Interviewer: The target is a YraN family protein from Acinetobacter: MMWDTKKIGLWGEATALSYLEQNGFKRLQTRYCSRYGEIDLIVEGNGTILFVEVKVRRSLRYGNASESITITKQRKIIKTAYVFLQEYPVYESYDLRFDAICIQIKQQVAKPILQDFSLLNYDLEWIQDAFNLDEV

The starting minibinder is: DIFYFLRSLNADELIDLFVFLFELYQRYRRLARRRRRNGGNEEDEDDDEEGIRAIRFLFRYLLRAQREVRRAQQ

Backbone model:
Amino acid sequence: MMWDTKKIGLWGEATALSYLEQNGFKRLQTRYCSRYGEIDLIVEGNGTILFVEVKVRRSLRYGNASESITITKQRKIIKTAYVFLQEYPVYESYDLRFDAICIQIKQQVAKPILQDFSLLNYDLEWIQDAFNLDEV
Amino acid sequence: DIFYFLRSLNADELIDLFVFLFELYQRYRRLARRRRRNGGNEEDEDDDEEGIRAIRFLFRYLLRAQREVRRAQQ
């Protein structure tokens, strides 16, 4: 009840970006849109561009389908990355990688959180080369 | 002639080609990693690396060629 879905999403993206910046990456774009789709974060470091999908889970329930990025979603993200590279040709020689950051919120207790997101307990998993998981 | 072929594609076709090349690149990298874990020899590793470089060159060439064509049309 106290979690606005939009605010949680914004917090998750900011948290993921901060984590990537601590790991030597610089922000290029947030919520980059094309007619094909949207990329949550685009960052660069050491001649590499990361196109990053951020997932925030508010429940401790396991949902295996919701944890993977579907082939359809992957292709939409790849198409949007192409649009980005056409708009910003300075990055044409960079290596490209598609990553995911999954954030699991650990607080399911219905306490009034007055709602400083900096007080959330969470686990963060950075899945590098996330689109390599398409094997059956 | 690859440059002439690329000039004949519309924007959606170029994007579909980019997706295809990137998916091919990712599959090739995955297979190369499996060969290394399964004790691949030096000759297999050289072939895998060359294939990866070729695919990477093609998708970078696609990005560059599309921008060159667009500039020429302005």
């Amino acid at each position: 009840m106290m979690w606005d879905t939009k605010k949680i999403g914004l917090w998750g993206e900011a948290t993921a970006l901060s984590y990537l910046e601590q790991n030597g990456f610089k922000r290029l774009q947030t919520r980059y849109c094309s007619r094909y789709g949207e990329i949550d974060l685009i960052v660069e470091g050491n001649g590499t561009i990361l196109f990053v999908e951020v997932k925030v889970r508010r429940s401790l329930r396991y949902g295996n389908a919701s944890e993977s990025i579907t082939i359809t979603k992957q292709r939409k993200i790849i198409k949007t990355a192409y649009v980005f590279l056409q708009e910003y040709p300075v990055y044409e020689s960079y290596d490209l990688r598609f990553d995911a950051i999954c954030i699991q919120i650990k607080q399911q207790v219905a306490k009034p959180i007055l709602q400083d997101f900096s007080l959330l307990n969470y686990d963060l998993e950075w899945i590098q080369d996330a689109f390599n998981l398409d094997e059956v | 002639d690859i440059f002439y072929f690329l000039r004949s594609l519309n924007a959606d076709e170029l994007i579909d080609l980019f997706v295809f090349l990137f998916e091919l690149y990712q599959r090739y990298r995955r297979l190369a990693r499996r060969r290394r874990r399964n004790g691949g020899n030096e000759e297999d590793e050289d072939d895998d690396e060359e294939g990866i470089r070729a695919i990477r060159f093609l998708f970078r060439y696609l990005l560059r060629a599309q921008r060159e064509v667009r500039r020429a049309q302005q």

Designer: Every structure and binding change here comes from a model's assessment of the interface, not from measurement.

Interviewer: What happens with the binder edits p.Asp16Asn, p.Phe18Ile and p.Gln26Leu?

Designer: Predicted binding is weaker, so the parent sequence stays. Binder position 16 loses its salt bridge to target Lys79, and the smaller Ile18 keeps target Tyr82 but loses Ile78. Leu26 gains packing against target Phe131 and Leu133, apparently too little to compensate.

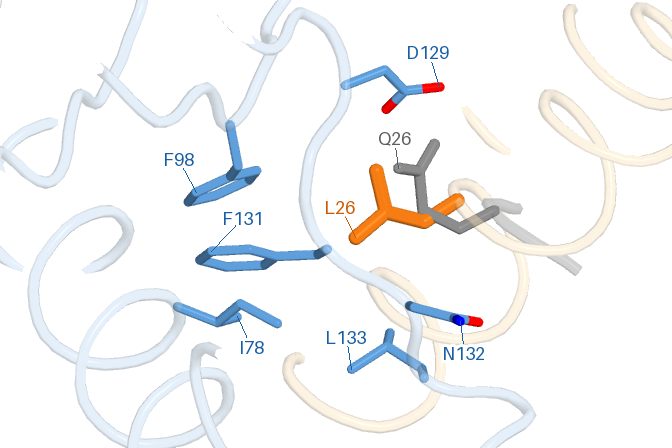
Edit p.Gln26Leu near target Phe131 and Leu133, with the old side chain gray, the new one orange and target residues blue. In every panel, a dashed line is a polar contact in that particular model; the discussion ignores those that don't recur across predictions.

Interviewer: And p.Asp16Gln, p.Arg34Tyr and p.Arg67Leu?

Designer: They are predicted to impair binding and are dropped. Gln16 loses the bridge to target Lys79, while Leu67 gives up arginine's contacts with target Leu85, Pro89 and Glu92. Binder position 34 makes no lasting contact either way.

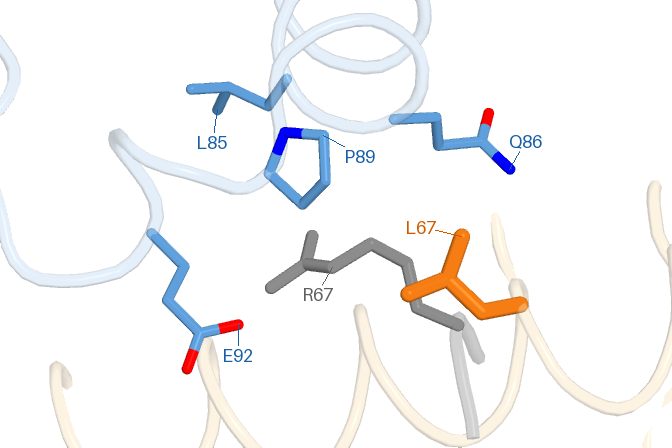
Edit p.Arg67Leu with target Leu85, Gln86, Pro89 and Glu92.

Interviewer: What about p.Glu23Arg with p.Arg67Met?

Designer: The pair is predicted to destabilize the complex and is discarded. Arg23 replaces a salt bridge to target Arg75 with a like charge, probably causing repulsion. Met67 still touches target Pro89 but cannot pair with Glu92.

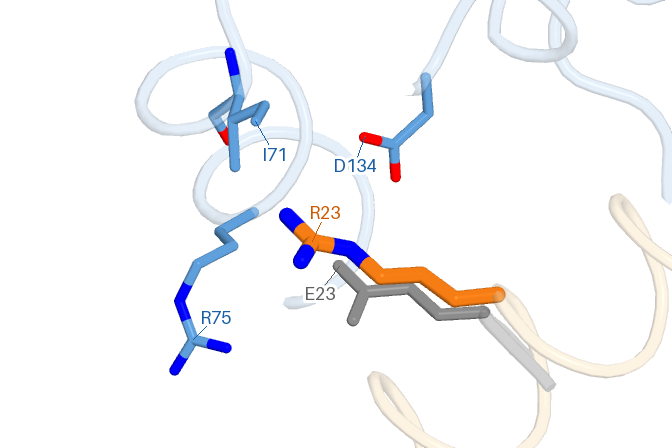
Edit p.Glu23Arg with target Ile71, Arg75 and Asp134.

Interviewer: How do p.Ile15Leu, p.Glu23Ala and p.Arg29His fare?

Designer: They are predicted to be tolerated, but neutral candidates never replace the parent sequence. Leu15 preserves packing against target Tyr36, Lys79 and Tyr82. Ala23 trades target Arg75 for Leu133, and His29 loses target Asp129, suggesting that both salt bridges are dispensable.

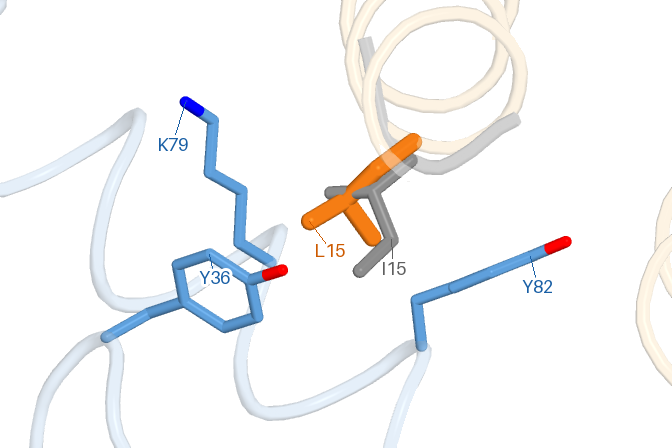
Edit p.Ile15Leu with target Tyr36, Lys79 and Tyr82.

Interviewer: What of p.Phe18Trp, p.Glu23Tyr and p.Arg56Lys?

Designer: They are predicted to improve binding, and this becomes the parent sequence. Trp18 retains target Ile78 and Tyr82, reaches Leu85 and Leu96, and donates a hydrogen bond to the Ile78 backbone, which phenylalanine cannot do. Tyr23 exchanges the bridge to target Arg75 for a hydrogen bond to Gln74 and packing against Ile78 and Leu133. Lys56 keeps the bridge to target Asp95. Fuller coverage of the hydrophobic surface plausibly helps, though no edit is isolated.

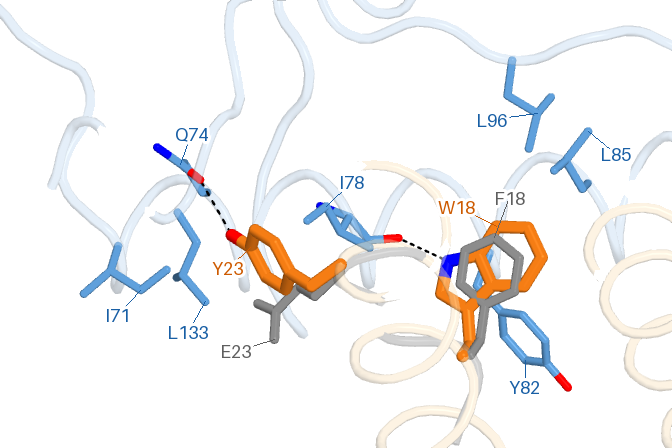
Edits p.Phe18Trp and p.Glu23Tyr with target Gln74, Ile78, Tyr82, Leu85, Leu96 and Leu133.

Interviewer: And p.Leu14Arg, p.Asp16Glu, p.Phe20Glu and p.Arg60Ile?

Designer: Predicted binding is far stronger, and all four carry forward. The longer Glu16 bridges to target Arg75 as well as Lys79, and Glu20 also pairs with that arginine, where phenylalanine had no partner. Ile60 loses a hydrogen bond to the target Ser93 backbone but stays against Glu92 and Ser93. Position 14 still only grazes target Tyr82. Better charge matching may contribute, but the credit belongs to the group.

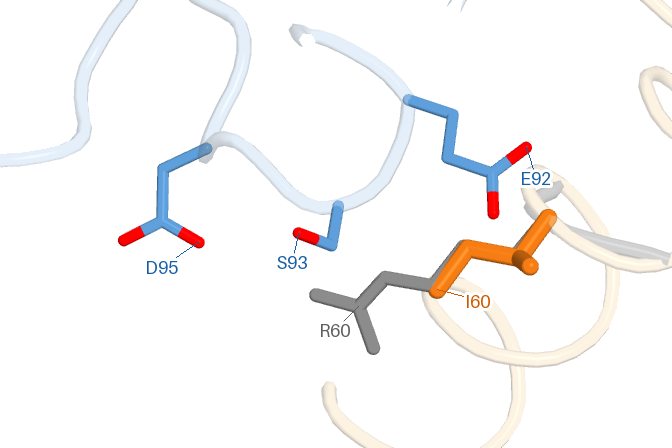
Edit p.Arg60Ile with target Glu92, Ser93 and Asp95.

Interviewer: What do p.Ile15Pro and p.Gly51Val do?

Designer: Predicted binding is about the same, so neither is kept. Pro15 touches target Tyr36, Lys79 and Tyr82 as isoleucine does, perhaps accommodated because it lies early in its helix. Binder position 51 remains without a partner.

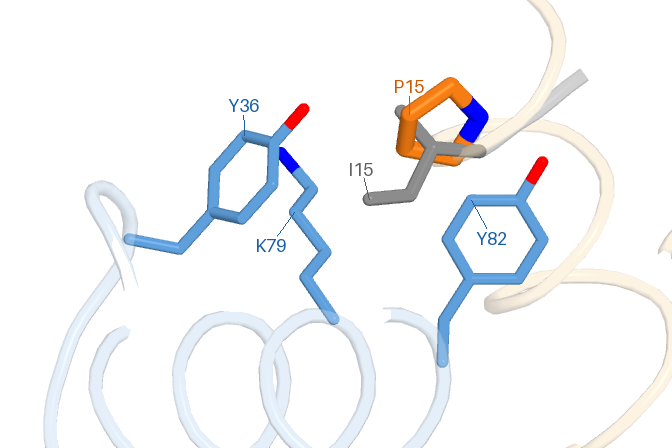
Edit p.Ile15Pro with target Tyr36, Lys79 and Tyr82.

Interviewer: How about p.Phe22Val with p.Gln26Leu?

Designer: The pair is predicted to boost binding and enters the parent sequence. Val22 keeps target Ile78 and Phe98 but releases Phe131. Leu26 swaps a hydrogen bond to the target Phe131 backbone for packing against Phe98 and Leu133, and binder Tyr25 now engages target Asp95 and Leu96. Leu26 also appears in the weaker first candidate, so its company seems to matter; the smaller valine may let the helix settle better.

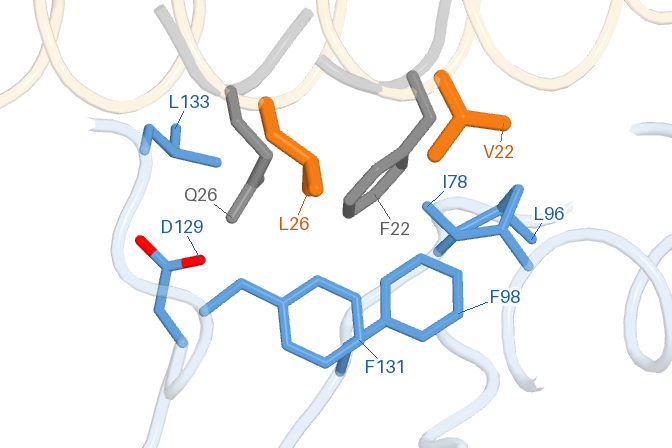
Edits p.Gln26Leu and p.Phe22Val with target Ile78, Phe98, Phe131 and Leu133.

Interviewer: And p.Val19Leu, p.Tyr25Leu, p.Leu26Glu and p.Arg67Asn?

Designer: They are predicted to be severely damaging and are rejected. The binder cannot be placed reliably, so its new contacts are unknown. In the parent sequence, Val19 nestles against target Arg75, Ile78 and Lys79, and Leu26 against hydrophobic groups. Crowding or a buried charge could be responsible, as could losing Tyr25's hydrogen bonds or altering binder Arg67.

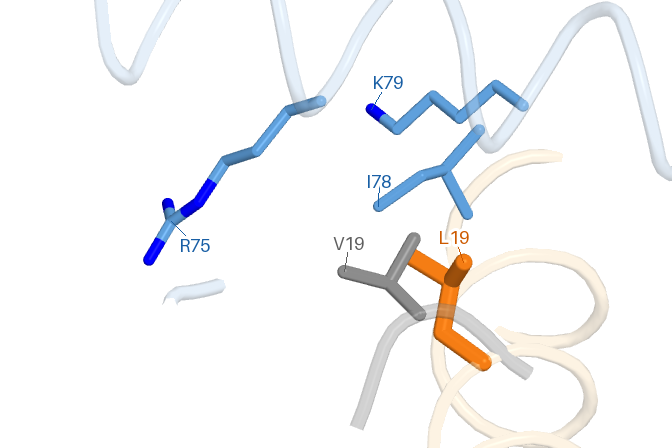
Edit p.Val19Leu with target Arg75, Ile78 and Lys79.

Interviewer: What comes of p.Arg29Leu and p.Arg67Glu?

Designer: They are predicted to be tolerated, leaving the parent sequence in place. Binder position 29 is marginal before and after. Glu67 loses the bridge to target Glu92, which therefore looks optional here.

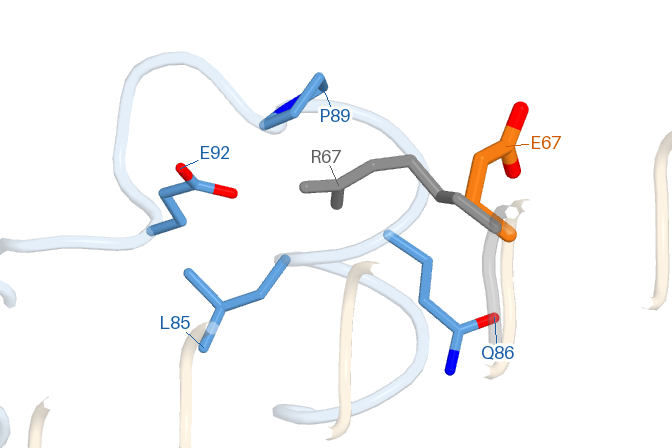
Edit p.Arg67Glu with target Leu85, Gln86, Pro89 and Glu92.

Interviewer: And p.Glu16Asp, p.Arg64Glu and p.Gln66Ala?

Designer: Predicted binding hardly changes, and none is retained. Asp16 loses the bridges to target Arg75 and Lys79, Glu64 faces a like charge in its former partner, target Glu92, and Ala66 largely withdraws from target Tyr82 and Gln86. The contacts do not explain why this costs so little.

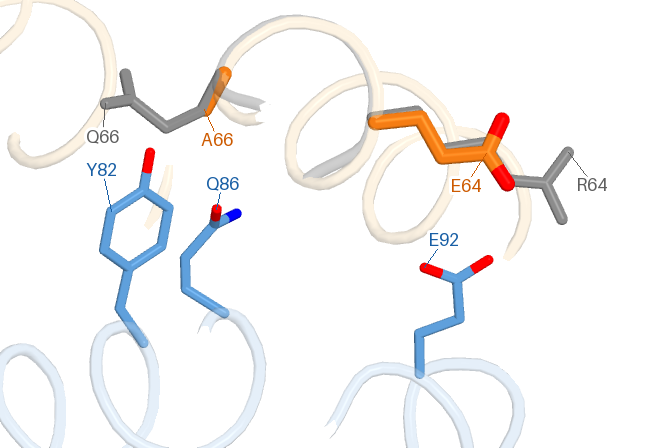
Edits p.Gln66Ala and p.Arg64Glu with target Tyr82, Gln86 and Glu92.

Interviewer: How do p.Ile15Met, p.Ile60Leu and p.Arg67Glu fare?

Designer: They are predicted to be neutral and are left behind. Met15 covers the same target residues as isoleucine, Leu60 keeps target Glu92 but loses Ser93, and Glu67 again forfeits its salt bridge.

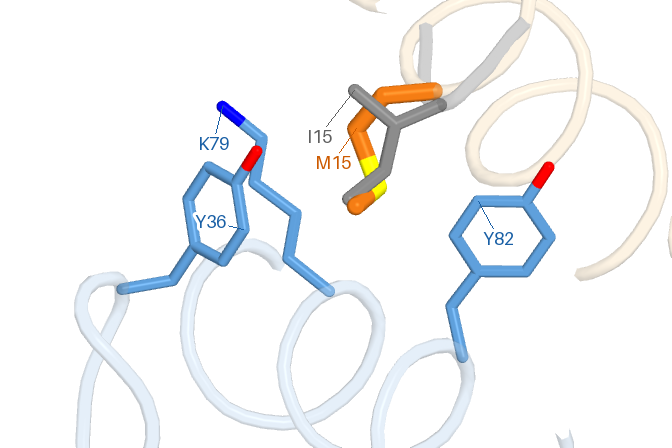
Edit p.Ile15Met with target Tyr36, Lys79 and Tyr82.

Interviewer: What about p.Glu20Arg with p.Arg64Met?

Designer: Predicted binding is similar, so the parent sequence stands. By now Glu20 only brushes target Arg75, leaving little for Arg20 to lose. Met64 drops the bridge to target Glu92, which again seems expendable.

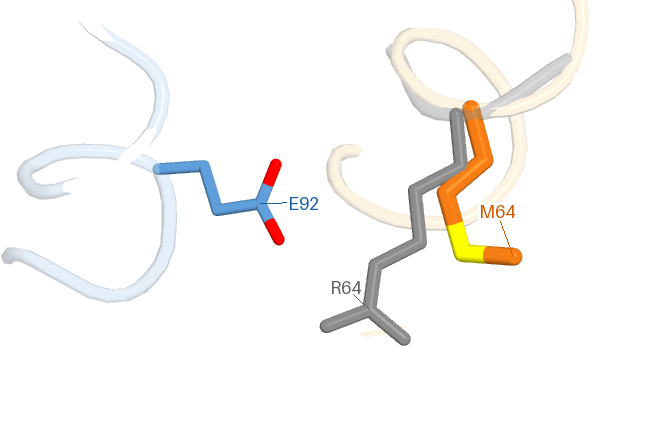
Edit p.Arg64Met with target Glu92.

Interviewer: And p.Glu16Leu, p.Leu26Ile and p.Arg64Pro?

Designer: They are predicted to diminish binding and are dropped. Ile26 still meets target Phe98 and Leu133. Binder positions 16 and 64 lose their salt bridges, but neutral candidates lose those too. Proline disturbing the binder's third helix is a plausible cause, though unproven.

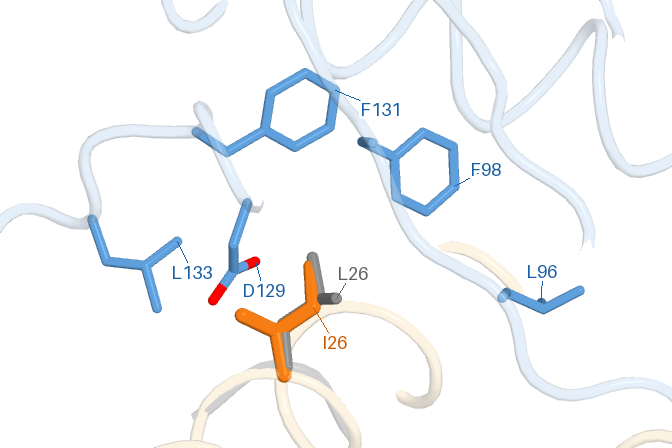
Edit p.Leu26Ile with target Phe98, Phe131 and Leu133.

Interviewer: What of p.Ile15Gln, p.Glu16Lys, p.Arg27Ile and p.Gln66Asn?

Designer: The candidate is predicted to be tolerated and is not adopted. Gln15 and Asn66 preserve packing and add hydrogen bonds, the former to target Tyr36, the latter to target Tyr82 and Gln86. Ile27 stays against target Leu133. The new bonds may offset the bridges Lys16 loses, or those bridges may matter little.

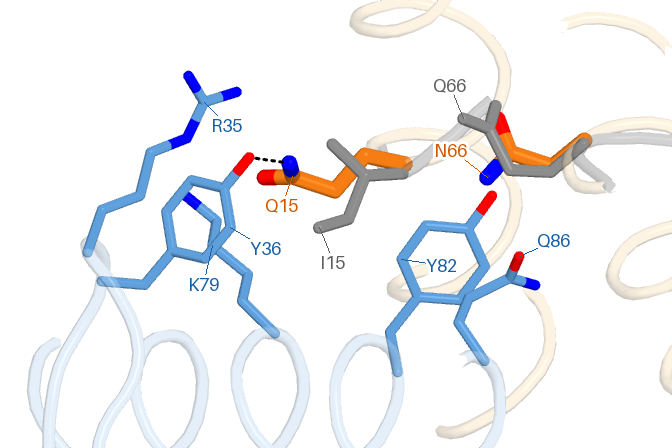
Edits p.Ile15Gln and p.Gln66Asn with target Tyr36, Lys79, Tyr82 and Gln86.

Interviewer: And p.Arg29Leu with p.Ile60Leu?

Designer: Predicted binding holds level, and the parent sequence stays. Leu29 loses only glancing contacts, while Leu60 lies against target Glu92 and Ser93 much as its isomer does.

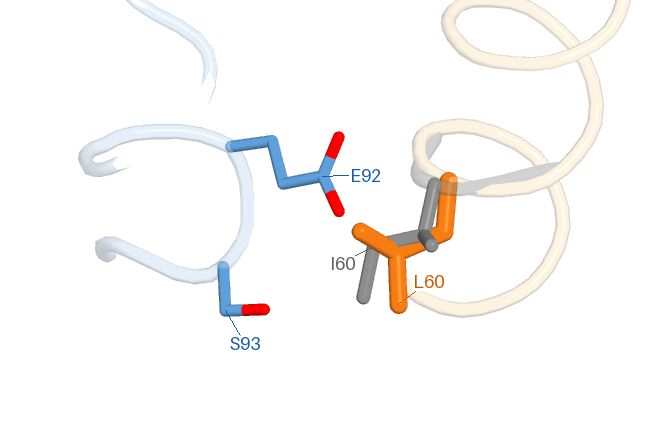
Edit p.Ile60Leu with target Glu92 and Ser93.

Interviewer: What happens with p.Ile60Leu, p.Gln66Leu and p.Arg67Asn?

Designer: Predicted binding is far weaker, so they are rejected. Leu60 loosens from target Glu92 and Ser93, Leu66 keeps target Tyr82 but loses Gln86, and Asn67 replaces the bridge to target Glu92 with a hydrogen bond and packing. Since Leu60 is tolerated elsewhere, suspicion falls on the other two or the combination. The contacts do not explain so large a drop.

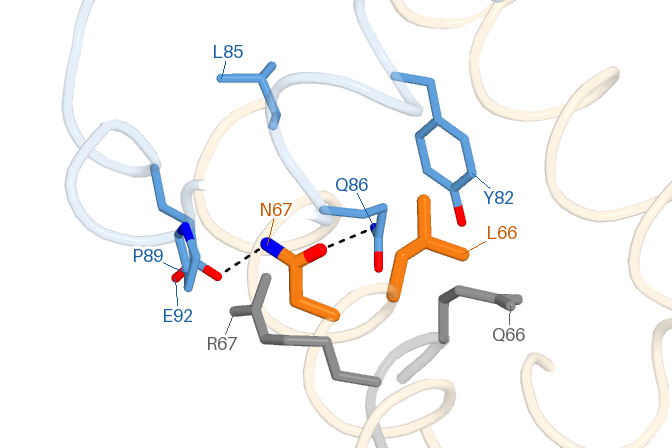
Edits p.Arg67Asn and p.Gln66Leu with target Tyr82, Gln86 and Glu92.

Interviewer: How about p.Tyr25Trp with p.Phe59Gln?

Designer: They are predicted to be neutral and are not kept. Trp25 preserves the hydrogen bond to the target Leu96 backbone and rests against Asp95 instead of bonding to it. Gln59 mostly relinquishes target Leu96. Tryptophan's ring NH may stand in for tyrosine's hydroxyl.

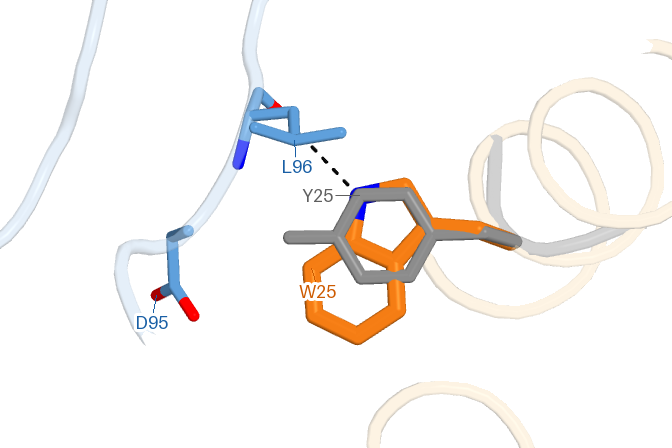
Edit p.Tyr25Trp with target Asp95 and Leu96.

Interviewer: And p.Ile15Phe, p.Val22Met and p.Leu26Met?

Designer: They are predicted to impair binding and are discarded. Phe15 keeps its position's partners, Met22 adds target Leu96, and Met26 adds target Phe131. However, binder Trp18 loses its hydrogen bond, and binder Val19 loses target Arg75 and Lys79. The larger or longer side chains may shift the helix out of its seat.

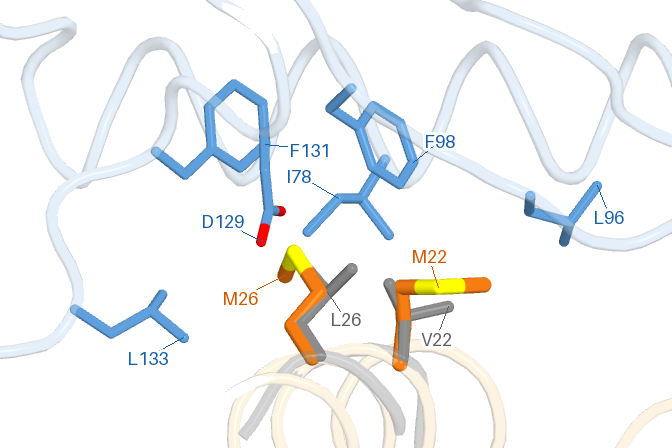
Edits p.Leu26Met and p.Val22Met with target Leu96, Phe98, Phe131 and Leu133.

Interviewer: Which candidate is best overall?

Designer: The one completed by p.Phe22Val and p.Gln26Leu, which also carries p.Leu14Arg, p.Asp16Glu, p.Phe18Trp, p.Phe20Glu, p.Glu23Tyr, p.Arg56Lys and p.Arg60Ile. Its interface is confidently modelled, and predicted binding is far stronger than at the start.

Its sequence is: DIFYFLRSLNADERIELWVELVYLYLRYRRLARRRRRNGGNEEDEDDDEEGIRAIKFLFIYLLRAQREVRRAQQ

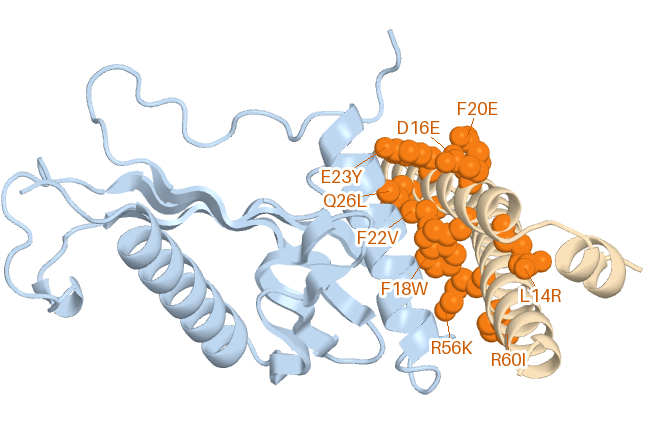
The final complex, with the target pale blue, the binder pale orange and side chains differing from the start as orange spheres.

Interviewer: What does this target want from a binder?

Designer: The predictions favor a closely fitted second helix over target Ile78, Tyr82, Leu96, Phe98 and Leu133. That means aromatics that can hydrogen bond at binder positions 18, 23 and 25, compact valines at 19 and 22, and leucine at 26. On the third helix, binder Leu63 covers target Tyr82, Leu85 and Gln86, with an aliphatic residue at binder position 60 beside target Glu92. Binder position 15 accepts varied side chains.

Acids facing target Arg75 and Lys79, and bases facing Glu92, Asp95 and Asp129, complete the modelled interface, though many individual bridges appear dispensable. The predictions caution against extra bulk at binder position 19, methionines at 22 and 26, arginine at 23, glutamate at 26, proline at 64, leucine at 66 and asparagine at 67, the last shared by both steepest losses. Each warning is an inference from combined edits.